User: How can a small protein grip a surface that mixes greasy helices with positively charged arginines? The target is the bacterial vancomycin high temperature exclusion protein, and the binder is a 92-residue minibinder.

Target: MYNRRVKRSWKRIVGGAIGLLGATLIFAWGTNRAVLSDTHGLIYKSVESVPSESVGLVLGTSPKFRGQRNLFFERRMDAAASLYRAGKVKKLLLSGDNGTRYYNEPTAMRKALIGRGIPEGDLVLDYAGFRTLDSVVRARTVFGVDRCTIVTDDFHLPRALYIAQQRGLEAVGFQTEPLPRSVSPRTYVREVGARSLVWIDLHVLNRKPKFSGPPEPIRFASR

Starting binder: DLSPLADLIPAILDLFGGDDDDDQDNLKELLKAAFRVINAFGKLLVAIYKYPGPDANEEDDKIIEKAAKEFVKSLIEFVKALYKIFRGADDQ

In silico complex, binder last:
């Protein structure tokens, strides 16, 4: 009678690895599809078409890259300024990381927007936006923002809007003018993984912001 | 036998690397892990090619099983390195 080698454990080891790889790829595809499809209709590319809101949430990035001006930072500042000048938002909430002594993202954004003619009194800074999840959740829980326009890059907006959707911040996205993908191809590749990880963070781990500060509601002129 | 591919590391780091020293180190670790996967896979293929099939003895089974386990270990290390890269994208 055929003696099938049940002890051929190496075939099971290799088959298990291939199966796990396949399951991982299906999961990455499915979570990316969920993030992209749920947010697709919330992204605006022109100032004329974006709805008016009280607050524009500007997501930070490093102002410098390899000792040079970071073009992604500049595009975010340009987009935020155009949104404000068109009257589409009344105040800008500048959320970013100040966890390193090399740079302070909210302070850099404030400087860049003042240089673009935005009044300092209409700029609000969040220094504890360490991750996109932190920036989005803190806008609601710390700064009292119930509705806003999120300003960031094309690759990043779906993830930011998905977090907002899952965490009770009603938001639309205003996309920066894209740079050619050849400028930073790793950014687009990394976002695929980031979307899958944020899906886990929201639905499996129920992750929270690193810091939950006391409320600091944004105030508007009564007129 | 990773040496021919190692010459590509500086070029890949220049093209894909970030500005942060930790980001560069994480990409370097990812590339090293990728080369270990390729090497372990090649060794596994050689072990499969040399496997005598119905004539296999216990030593033959152990050789190919060890190669398969090392391949899986290399995959796990690659996934860990990839996780660090994807978590870095979540930082602002």
């Amino acid at each position: 009678m055929y003696n099938r080698r049940v002890k051929r454990s190496w075939k099971r080891i290799v088959g298990g690895a291939i199966g796990l790889l396949g399951a991982t790829l299906i999961f990455a595809w499915g979570t990316n599809r969920a993030v992209l499809s749920d947010t697709h209709g919330l992204i605006y590319k022109s100032v004329e078409s974006v709805p008016s809101e009280s607050v524009g949430l500007v997501l930070g990035t490093s102002p410098k890259f390899r000792g040079q001006r970071n073009l992604f930072f500049e595009r975010r500042m340009d987009a935020a300024a155009s949104l404000y000048r068109a009257g589409k938002v009344k105040k800008l909430l500048l959320s970013g990381d100040n966890g390193t002594r090399y740079y302070n993202e909210p302070t850099a954004m404030r400087k860049a927007l003042i240089g673009r003619g935005i009044p300092e009194g209409d700029l609000v800074l969040d220094y504890a936006g360490f991750r996109t999840l932190d920036s989005v959740v803190r806008a609601r829980t710390v700064f009292g923002v119930d509705r806003c326009t999120i300003v960031t890059d094309d690759f990043h907006l779906p993830r930011a809007l998905y977090i907002a959707q899952q965490r009770g911040l009603e938001a639309v996205g205003f996309q920066t003018e894209p740079l050619p993908r050849s400028v930073s191809p790793r950014t687009y590749v990394r976002e695929v993984g980031a979307r899958s990880l944020v899906w886990i963070d929201l639905h499996v781990l129920n992750r929270k912001p690193k810091f939950s500060g006391p409320p600091e509601p944004i105030r508007f002129a009564s007129r | 036998d990773l040496s021919p591919l190692a010459d590509l590391i500086p070029a890949i780091l220049d093209l894909f690397g970030g500005d942060d020293d930790d980001d560069q180190d994480n990409l370097k670790e990812l590339l090293k892990a990728a080369f270990r996967v390729i090497n372990a896979f090649g060794k596994l293929l050689v072990a499969i090619y040399k496997y005598p099939g119905p004539d296999a003895n216990e030593e033959d089974d152990k050789i190919i099983e060890k190669a398969a386990k090392e391949f899986v270990k290399s995959l796990i290390e690659f996934v860990k390195a990839l996780y660090k890269i994807f978590r870095g994208a979540d930082d602002q």

Reply: Nonpolar patches generally need close packing, while arginines offer charged tips for pairing and hydrocarbon stems to lean on. Every structure and effect here comes from a computer model's assessment of the interface, not from measurement.

User: Each round modifies the incumbent, the best binder so far. What does Val72→Thr do in the binder's third helix, where valine rests on target Ile13?

Reply: The predicted effect is neutral, so the starting design stays. Threonine only grazes target Ile13 and Ala17, suggesting that valine's packing contributes little.

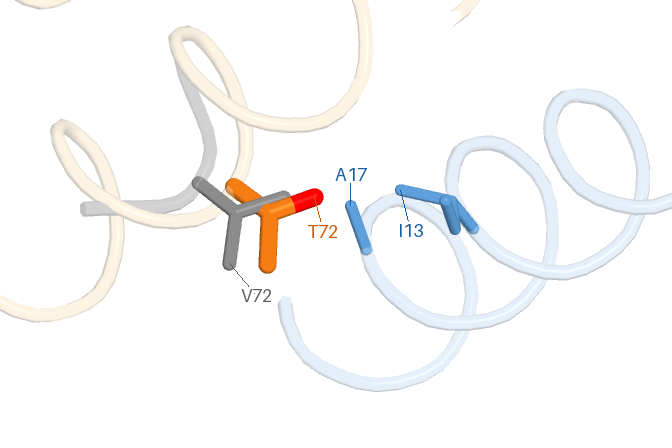
Val72→Thr beside Ile13 and Ala17, with the old side chain gray, the new one orange and target residues blue. These views use one predicted model apiece and draw its polar contacts as dashes; the text follows the consensus of the predictions, so the two can differ.

User: And Ile85→Trp, in the same helix? Isoleucine lies against target Arg190 and hydrogen-bonds to it through the backbone.

Reply: This is expected to help, and it becomes the incumbent. Tryptophan keeps both interactions and adds target Val189, which binder Phe16 now reaches too. The broad ring probably covers more of this nonpolar patch.

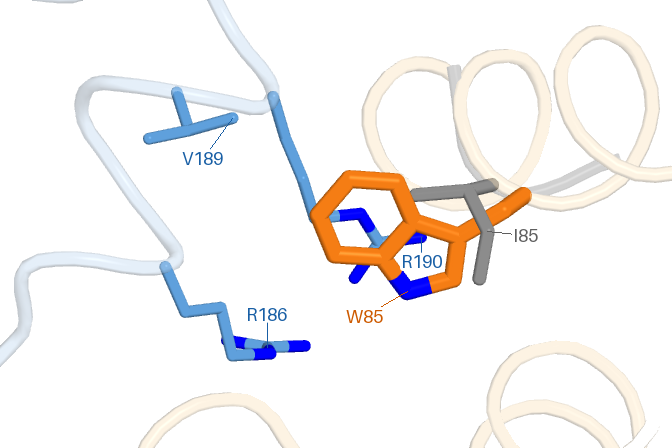
Ile85→Trp with target Arg186, Val189 and Arg190.

User: What about Asp23→Glu + Arg87→Pro? Asp23, in the second helix, forms salt bridges with target Arg186 and Arg190. Arg87, in the third, pairs with target Asp201 and touches Leu197, though it sits near positive Arg207.

Reply: The pair ranks far worse and is dropped. No reliable binding arrangement emerges. Proline removes the charge and may distort the helix, but glutamate's longer reach could also matter.

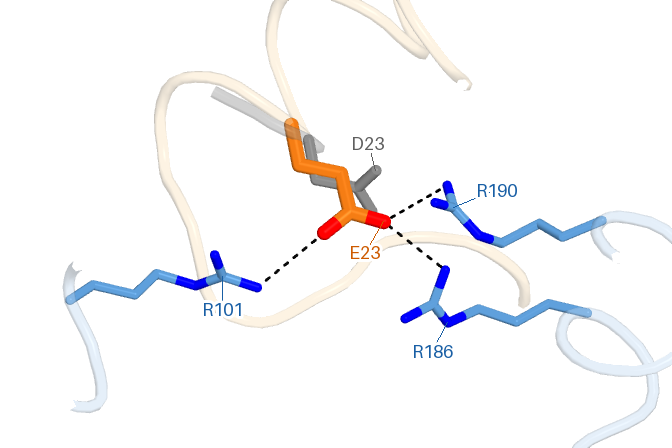
Asp23→Glu with target Arg101, Arg186 and Arg190.

User: In the first helix, Leu15 only brushes target Pro185 and Arg186. How does Leu15→Ile fare?

Reply: It ranks level, leaving the incumbent in place. Isoleucine settles against Pro185 while binder Phe16 loses target Val189, perhaps an even trade.

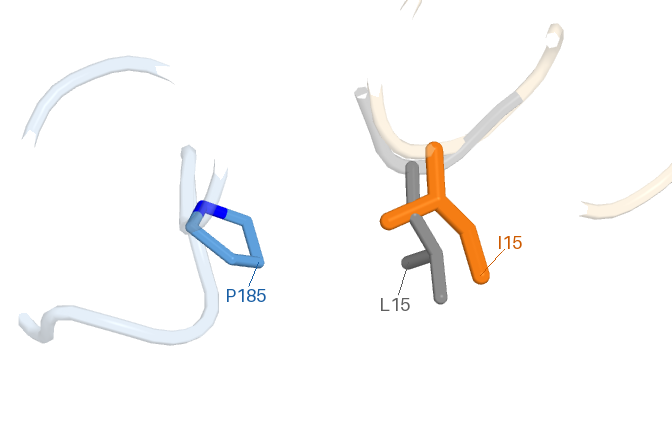
Leu15→Ile beside target Pro185.

User: Glu65, in the third helix, hydrogen-bonds to target Ser9. What happens with Glu65→His?

Reply: No real change is predicted, and glutamate stays. Histidine makes the same bond, so negative charge seems unnecessary here.

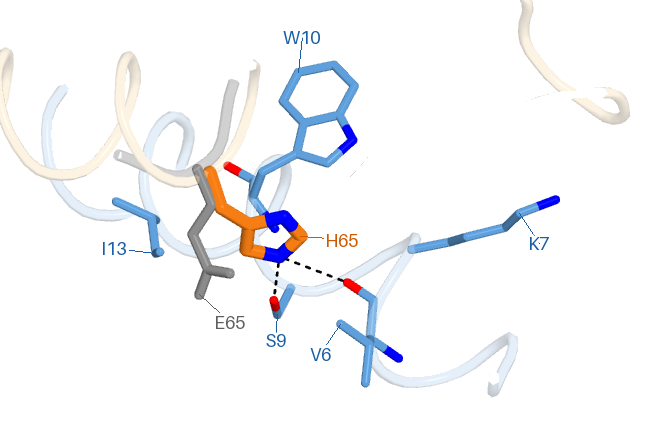
Glu65→His with target Lys7, Ser9, Trp10 and Ile13.

User: How about Ala56→Glu + Ile64→Leu? The loop alanine skims target Lys7, and the helical isoleucine sits on Trp10.

Reply: The ranking holds steady, so neither is kept. Glutamate finds no lasting partner, while leucine still meets Trp10, which apparently accepts either shape.

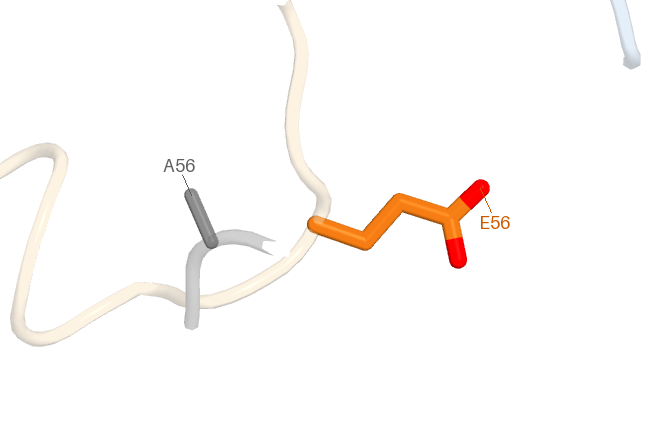
Ala56→Glu, with the old binder overlaid on the new pose and no target residue near enough to draw.

User: Phe86, in the third helix, covers target Arg190 and Gly193. What does Phe86→Asn do?

Reply: The predicted effect is negative, and phenylalanine stays. Asparagine instead touches target Ala194 and Leu197 and hydrogen-bonds to the Ala194 backbone, while binder Trp85 loses target Val189. Glycine leaves an open spot on a helix, which a flat nonpolar ring may fill better than a small amide.

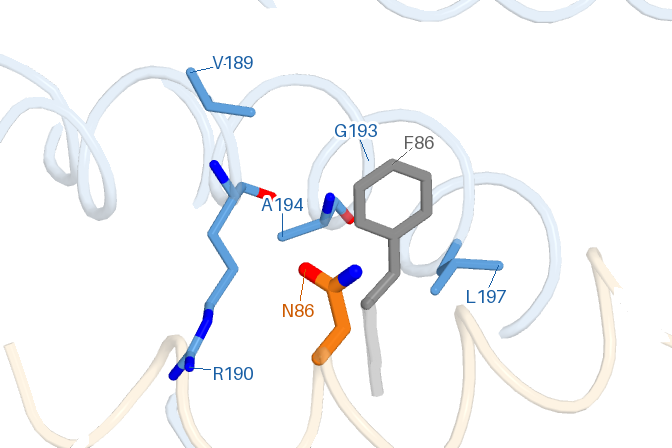
Phe86→Asn with target Arg190, Gly193, Ala194 and Leu197.

User: And Phe16→Pro + Ile48→Phe? Phe16, in the first helix, contacts target Pro185, Arg186 and Val189, with a backbone hydrogen bond to Arg186. Ile48, in the second, touches Trp10.

Reply: They rank about the same and are not adopted. Proline hardly reaches target Val183, and the new phenylalanine has no stable contact. The binder shifts, however, and its Gly17 and Gly18 make new backbone hydrogen bonds to target Val183, Ser184 and Arg186, possibly compensating.

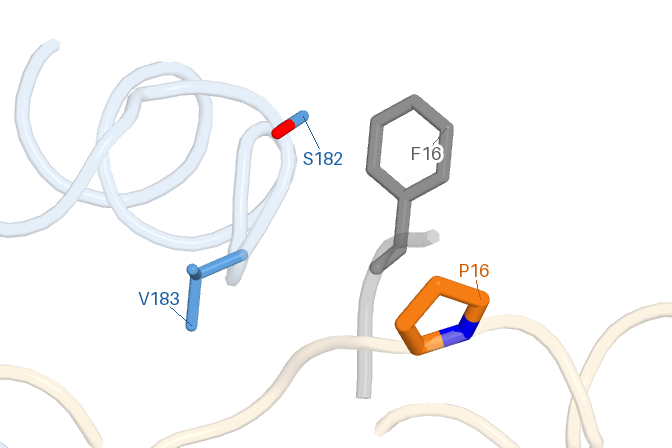
Phe16→Pro near target Ser182 and Val183, with the old binder overlaid on the new pose.

User: What of Asp61→Ala + Arg87→Ile, both in the third helix? Asp61 hydrogen-bonds to target Tyr2 and touches Lys7, and Arg87 has its Asp201 salt bridge and Leu197 contact.

Reply: Together they are expected to hurt, so both are discarded. Alanine rests on target Val6, and isoleucine scarcely meets Leu197. Two polar links disappear, and either loss could be responsible.

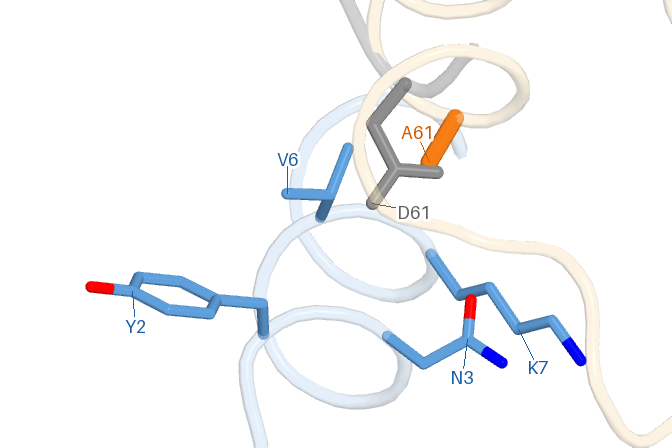
Asp61→Ala with target Tyr2, Asn3, Val6 and Lys7.

User: Does Leu44→Val + Gln92→Arg matter? Leu44, in the second helix, grazes target Val14, while the terminal Gln92 lightly touches residues including Glu105, Phe130 and His156.

Reply: The predicted effect is negligible, and the incumbent stands. Both replacements remain loosely engaged. Arginine forms no salt bridge despite nearby target acids, which may explain why its charge earns nothing.

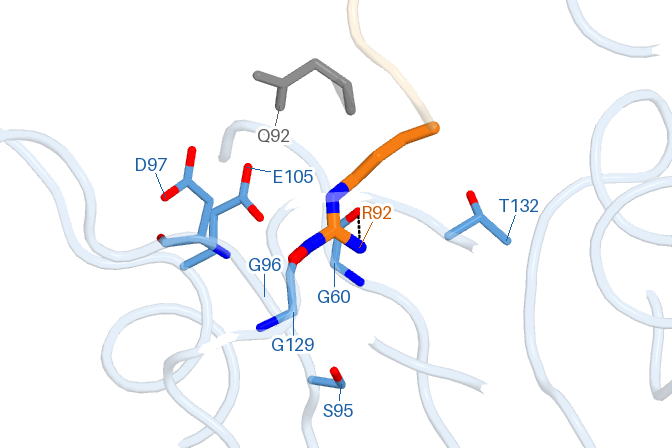
Gln92→Arg with target Gly60, Asp97, Glu105 and Thr132.

User: What about Asp19→Asn + Asp90→Ser? The loop residue Asp19 lies against target Phe65 and Arg66, bonding to the latter's backbone. Asp90, ending the third helix, touches target Arg131 and pairs with Arg159, but is near negative Asp201.

Reply: This comes out even and is set aside. Asparagine hydrogen-bonds to target Ser62 and the backbones of Lys64 and Arg66, while serine loses steady contact. Either neither charge is essential, or gains offset losses.

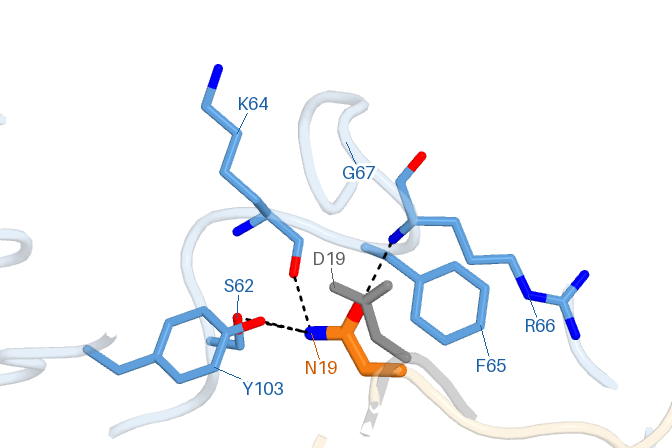
Asp19→Asn with target Ser62, Lys64, Phe65 and Arg66.

User: And Asp23→Gln + Trp85→Asp? Asp23 pairs with target Arg186 and Arg190, while Trp85 covers Val189 and Arg190.

Reply: The design ranks worse, so the incumbent remains. Gln23 hydrogen-bonds to Arg190, and Asp85 takes over both salt bridges, but Val189 loses contact with binder positions 85 and 16. Relocating the charge apparently cannot replace that packing, although the two effects are not separated.

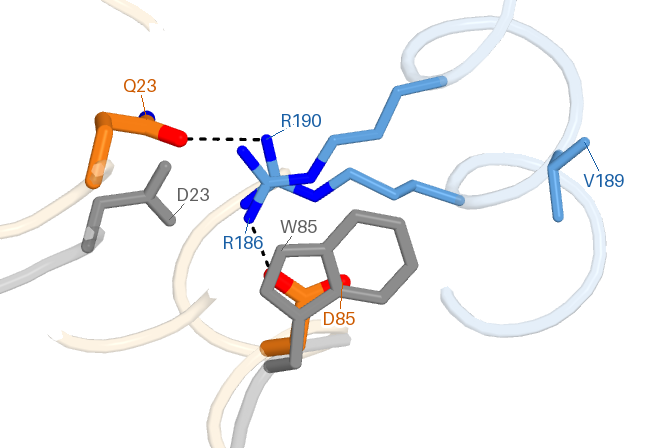
Trp85→Asp and Asp23→Gln with target Arg186, Val189 and Arg190.

User: How does Val79→Leu + Asp91→His do? Val79, in the third helix, has no regular target contact, and Asp91, in the tail, just brushes target Phe130.

Reply: The predicted effect is positive, and both join the incumbent. Leucine reaches target Leu20, and binder Leu75 gains target Ala17. Histidine only skims target Glu105, Phe130, Arg131 and Thr132. Added nonpolar packing is a plausible cause, though neither substitution is tested alone.

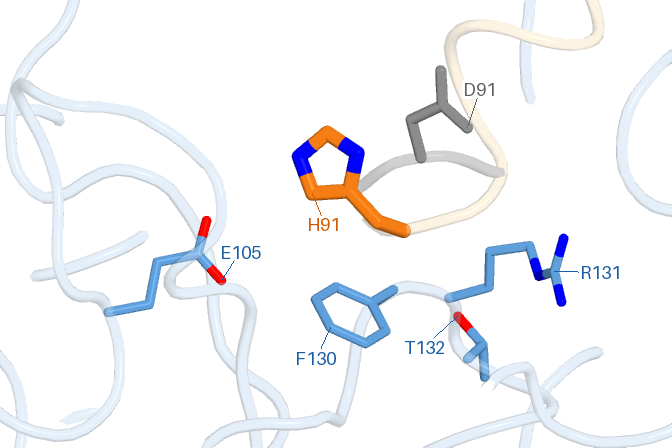
Asp91→His with target Glu105, Phe130, Arg131 and Thr132.

User: What follows from Gly17→Asp + Phe86→Tyr? The loop glycine's backbone hydrogen-bonds to target Arg66, and Phe86 lies over Arg190 and Gly193.

Reply: They are expected to hurt badly and are rejected. Asp17 forms a salt bridge with Arg66, but binder Asp14 loses its own. Tyrosine keeps the ring's contacts and adds target Leu197. The contacts do not explain so large a drop; a strained loop or a poorly accommodated hydroxyl might.

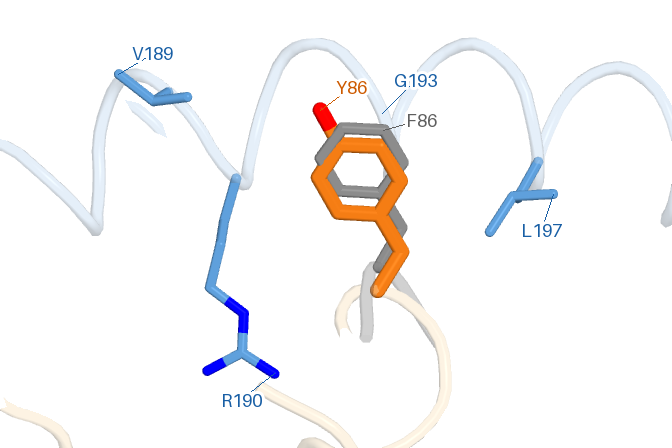
Phe86→Tyr with target Val189, Arg190, Gly193 and Leu197.

User: And Val37→Phe + Leu75→Thr? Val37, in the second helix, makes no sustained target contact. Leu75, in the third, meets target Ala17 and Leu21.

Reply: This combination ranks better and becomes the incumbent. Phenylalanine reaches Leu21, threonine retains both contacts, and binder Phe71 gains target Val14 and Ile18. A larger side chain paired with a smaller one may seat this target helix more snugly, but the credit cannot be divided.

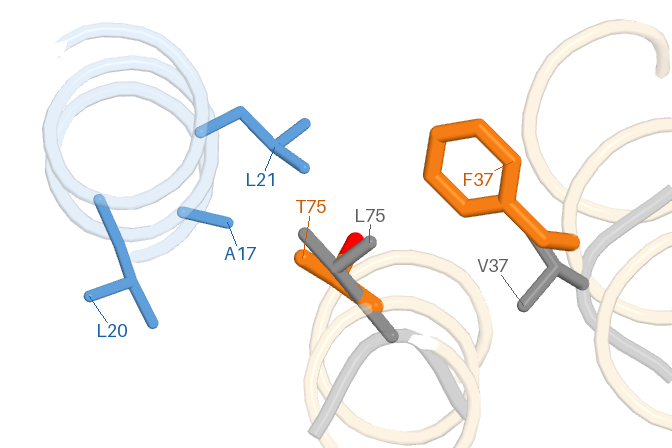
Leu75→Thr and Val37→Phe with target Ala17, Leu20 and Leu21.

User: What does Gly17→Gln do to the loop, where glycine's backbone bonds to target Arg66?

Reply: It is expected to make little difference, so glycine stays. Glutamine touches and hydrogen-bonds to Arg66, while binder Asp14 and Asp19 each lose an interaction with it. The position evidently can hold a side chain, though that does not clear aspartate in the earlier pair.

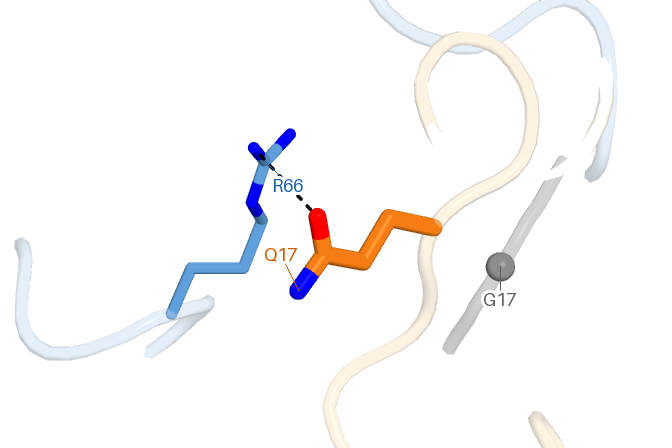
Gly17→Gln beside target Arg66.

User: How about Tyr51→Ala + Arg87→Gln? The loop tyrosine leans on target Lys7, and Arg87 still engages Asp201 and Leu197.

Reply: The predicted effect is negative, and neither carries forward. Alanine loses Lys7, while glutamine gives up the salt bridge and only grazes Leu197. Every replacement of Arg87 accompanies a decline, which suggests it matters, but each comes with a second substitution.

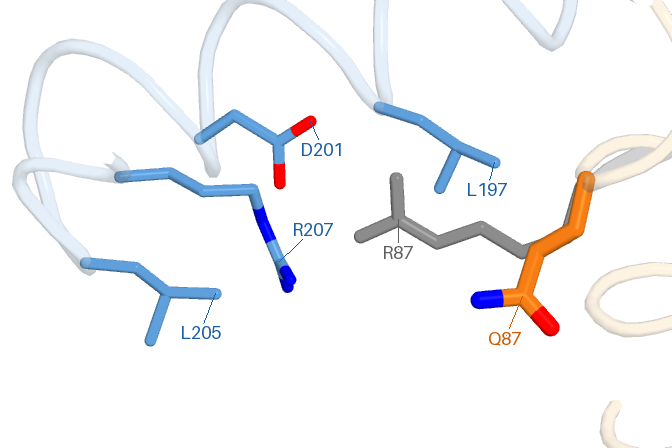
Arg87→Gln with target Leu197, Asp201, Leu205 and Arg207.

User: Which design is best overall?

Reply: The one carrying Val37→Phe + Leu75→Thr + Val79→Leu + Ile85→Trp + Asp91→His. It ranks far better than the start, with a confidently predicted interface.

Final binder: DLSPLADLIPAILDLFGGDDDDDQDNLKELLKAAFRFINAFGKLLVAIYKYPGPDANEEDDKIIEKAAKEFVKSTIEFLKALYKWFRGADHQ

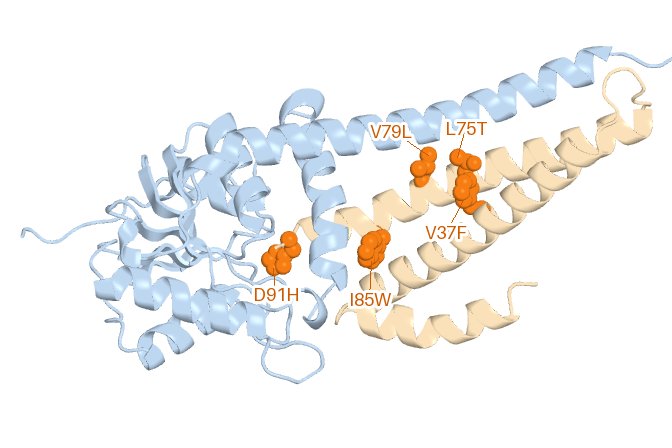
The final complex, with the target pale blue, the binder pale orange and side chains that differ from the start as orange spheres.

User: What does this target want from a binder?

Reply: The predictions favor nonpolar coverage of two helical patches. Against target Val189, Arg190 and Gly193, they favor aromatic rings at binder positions 85 and 86, where single substitutions support tryptophan and phenylalanine respectively. Along the target helix from Trp10 to Leu21, they favor binder Phe37, Thr75 and Leu79 packing alongside Phe71, though that evidence comes from paired changes.

Around these patches, the best model keeps complementary charges: binder Asp23 with target Arg186 and Arg190, binder Asp14 with target Arg66, and binder Arg87 with target Asp201. Binder positions 15, 64, 65 and 72 appear tolerant of the replacements tried.

The predictions argue against small polar residues in place of the rings at 85 and 86 and, less directly, against removing Arg87, especially for proline. A new salt bridge or hydrogen bond is not expected to strengthen binding when it merely displaces another or costs nonpolar packing.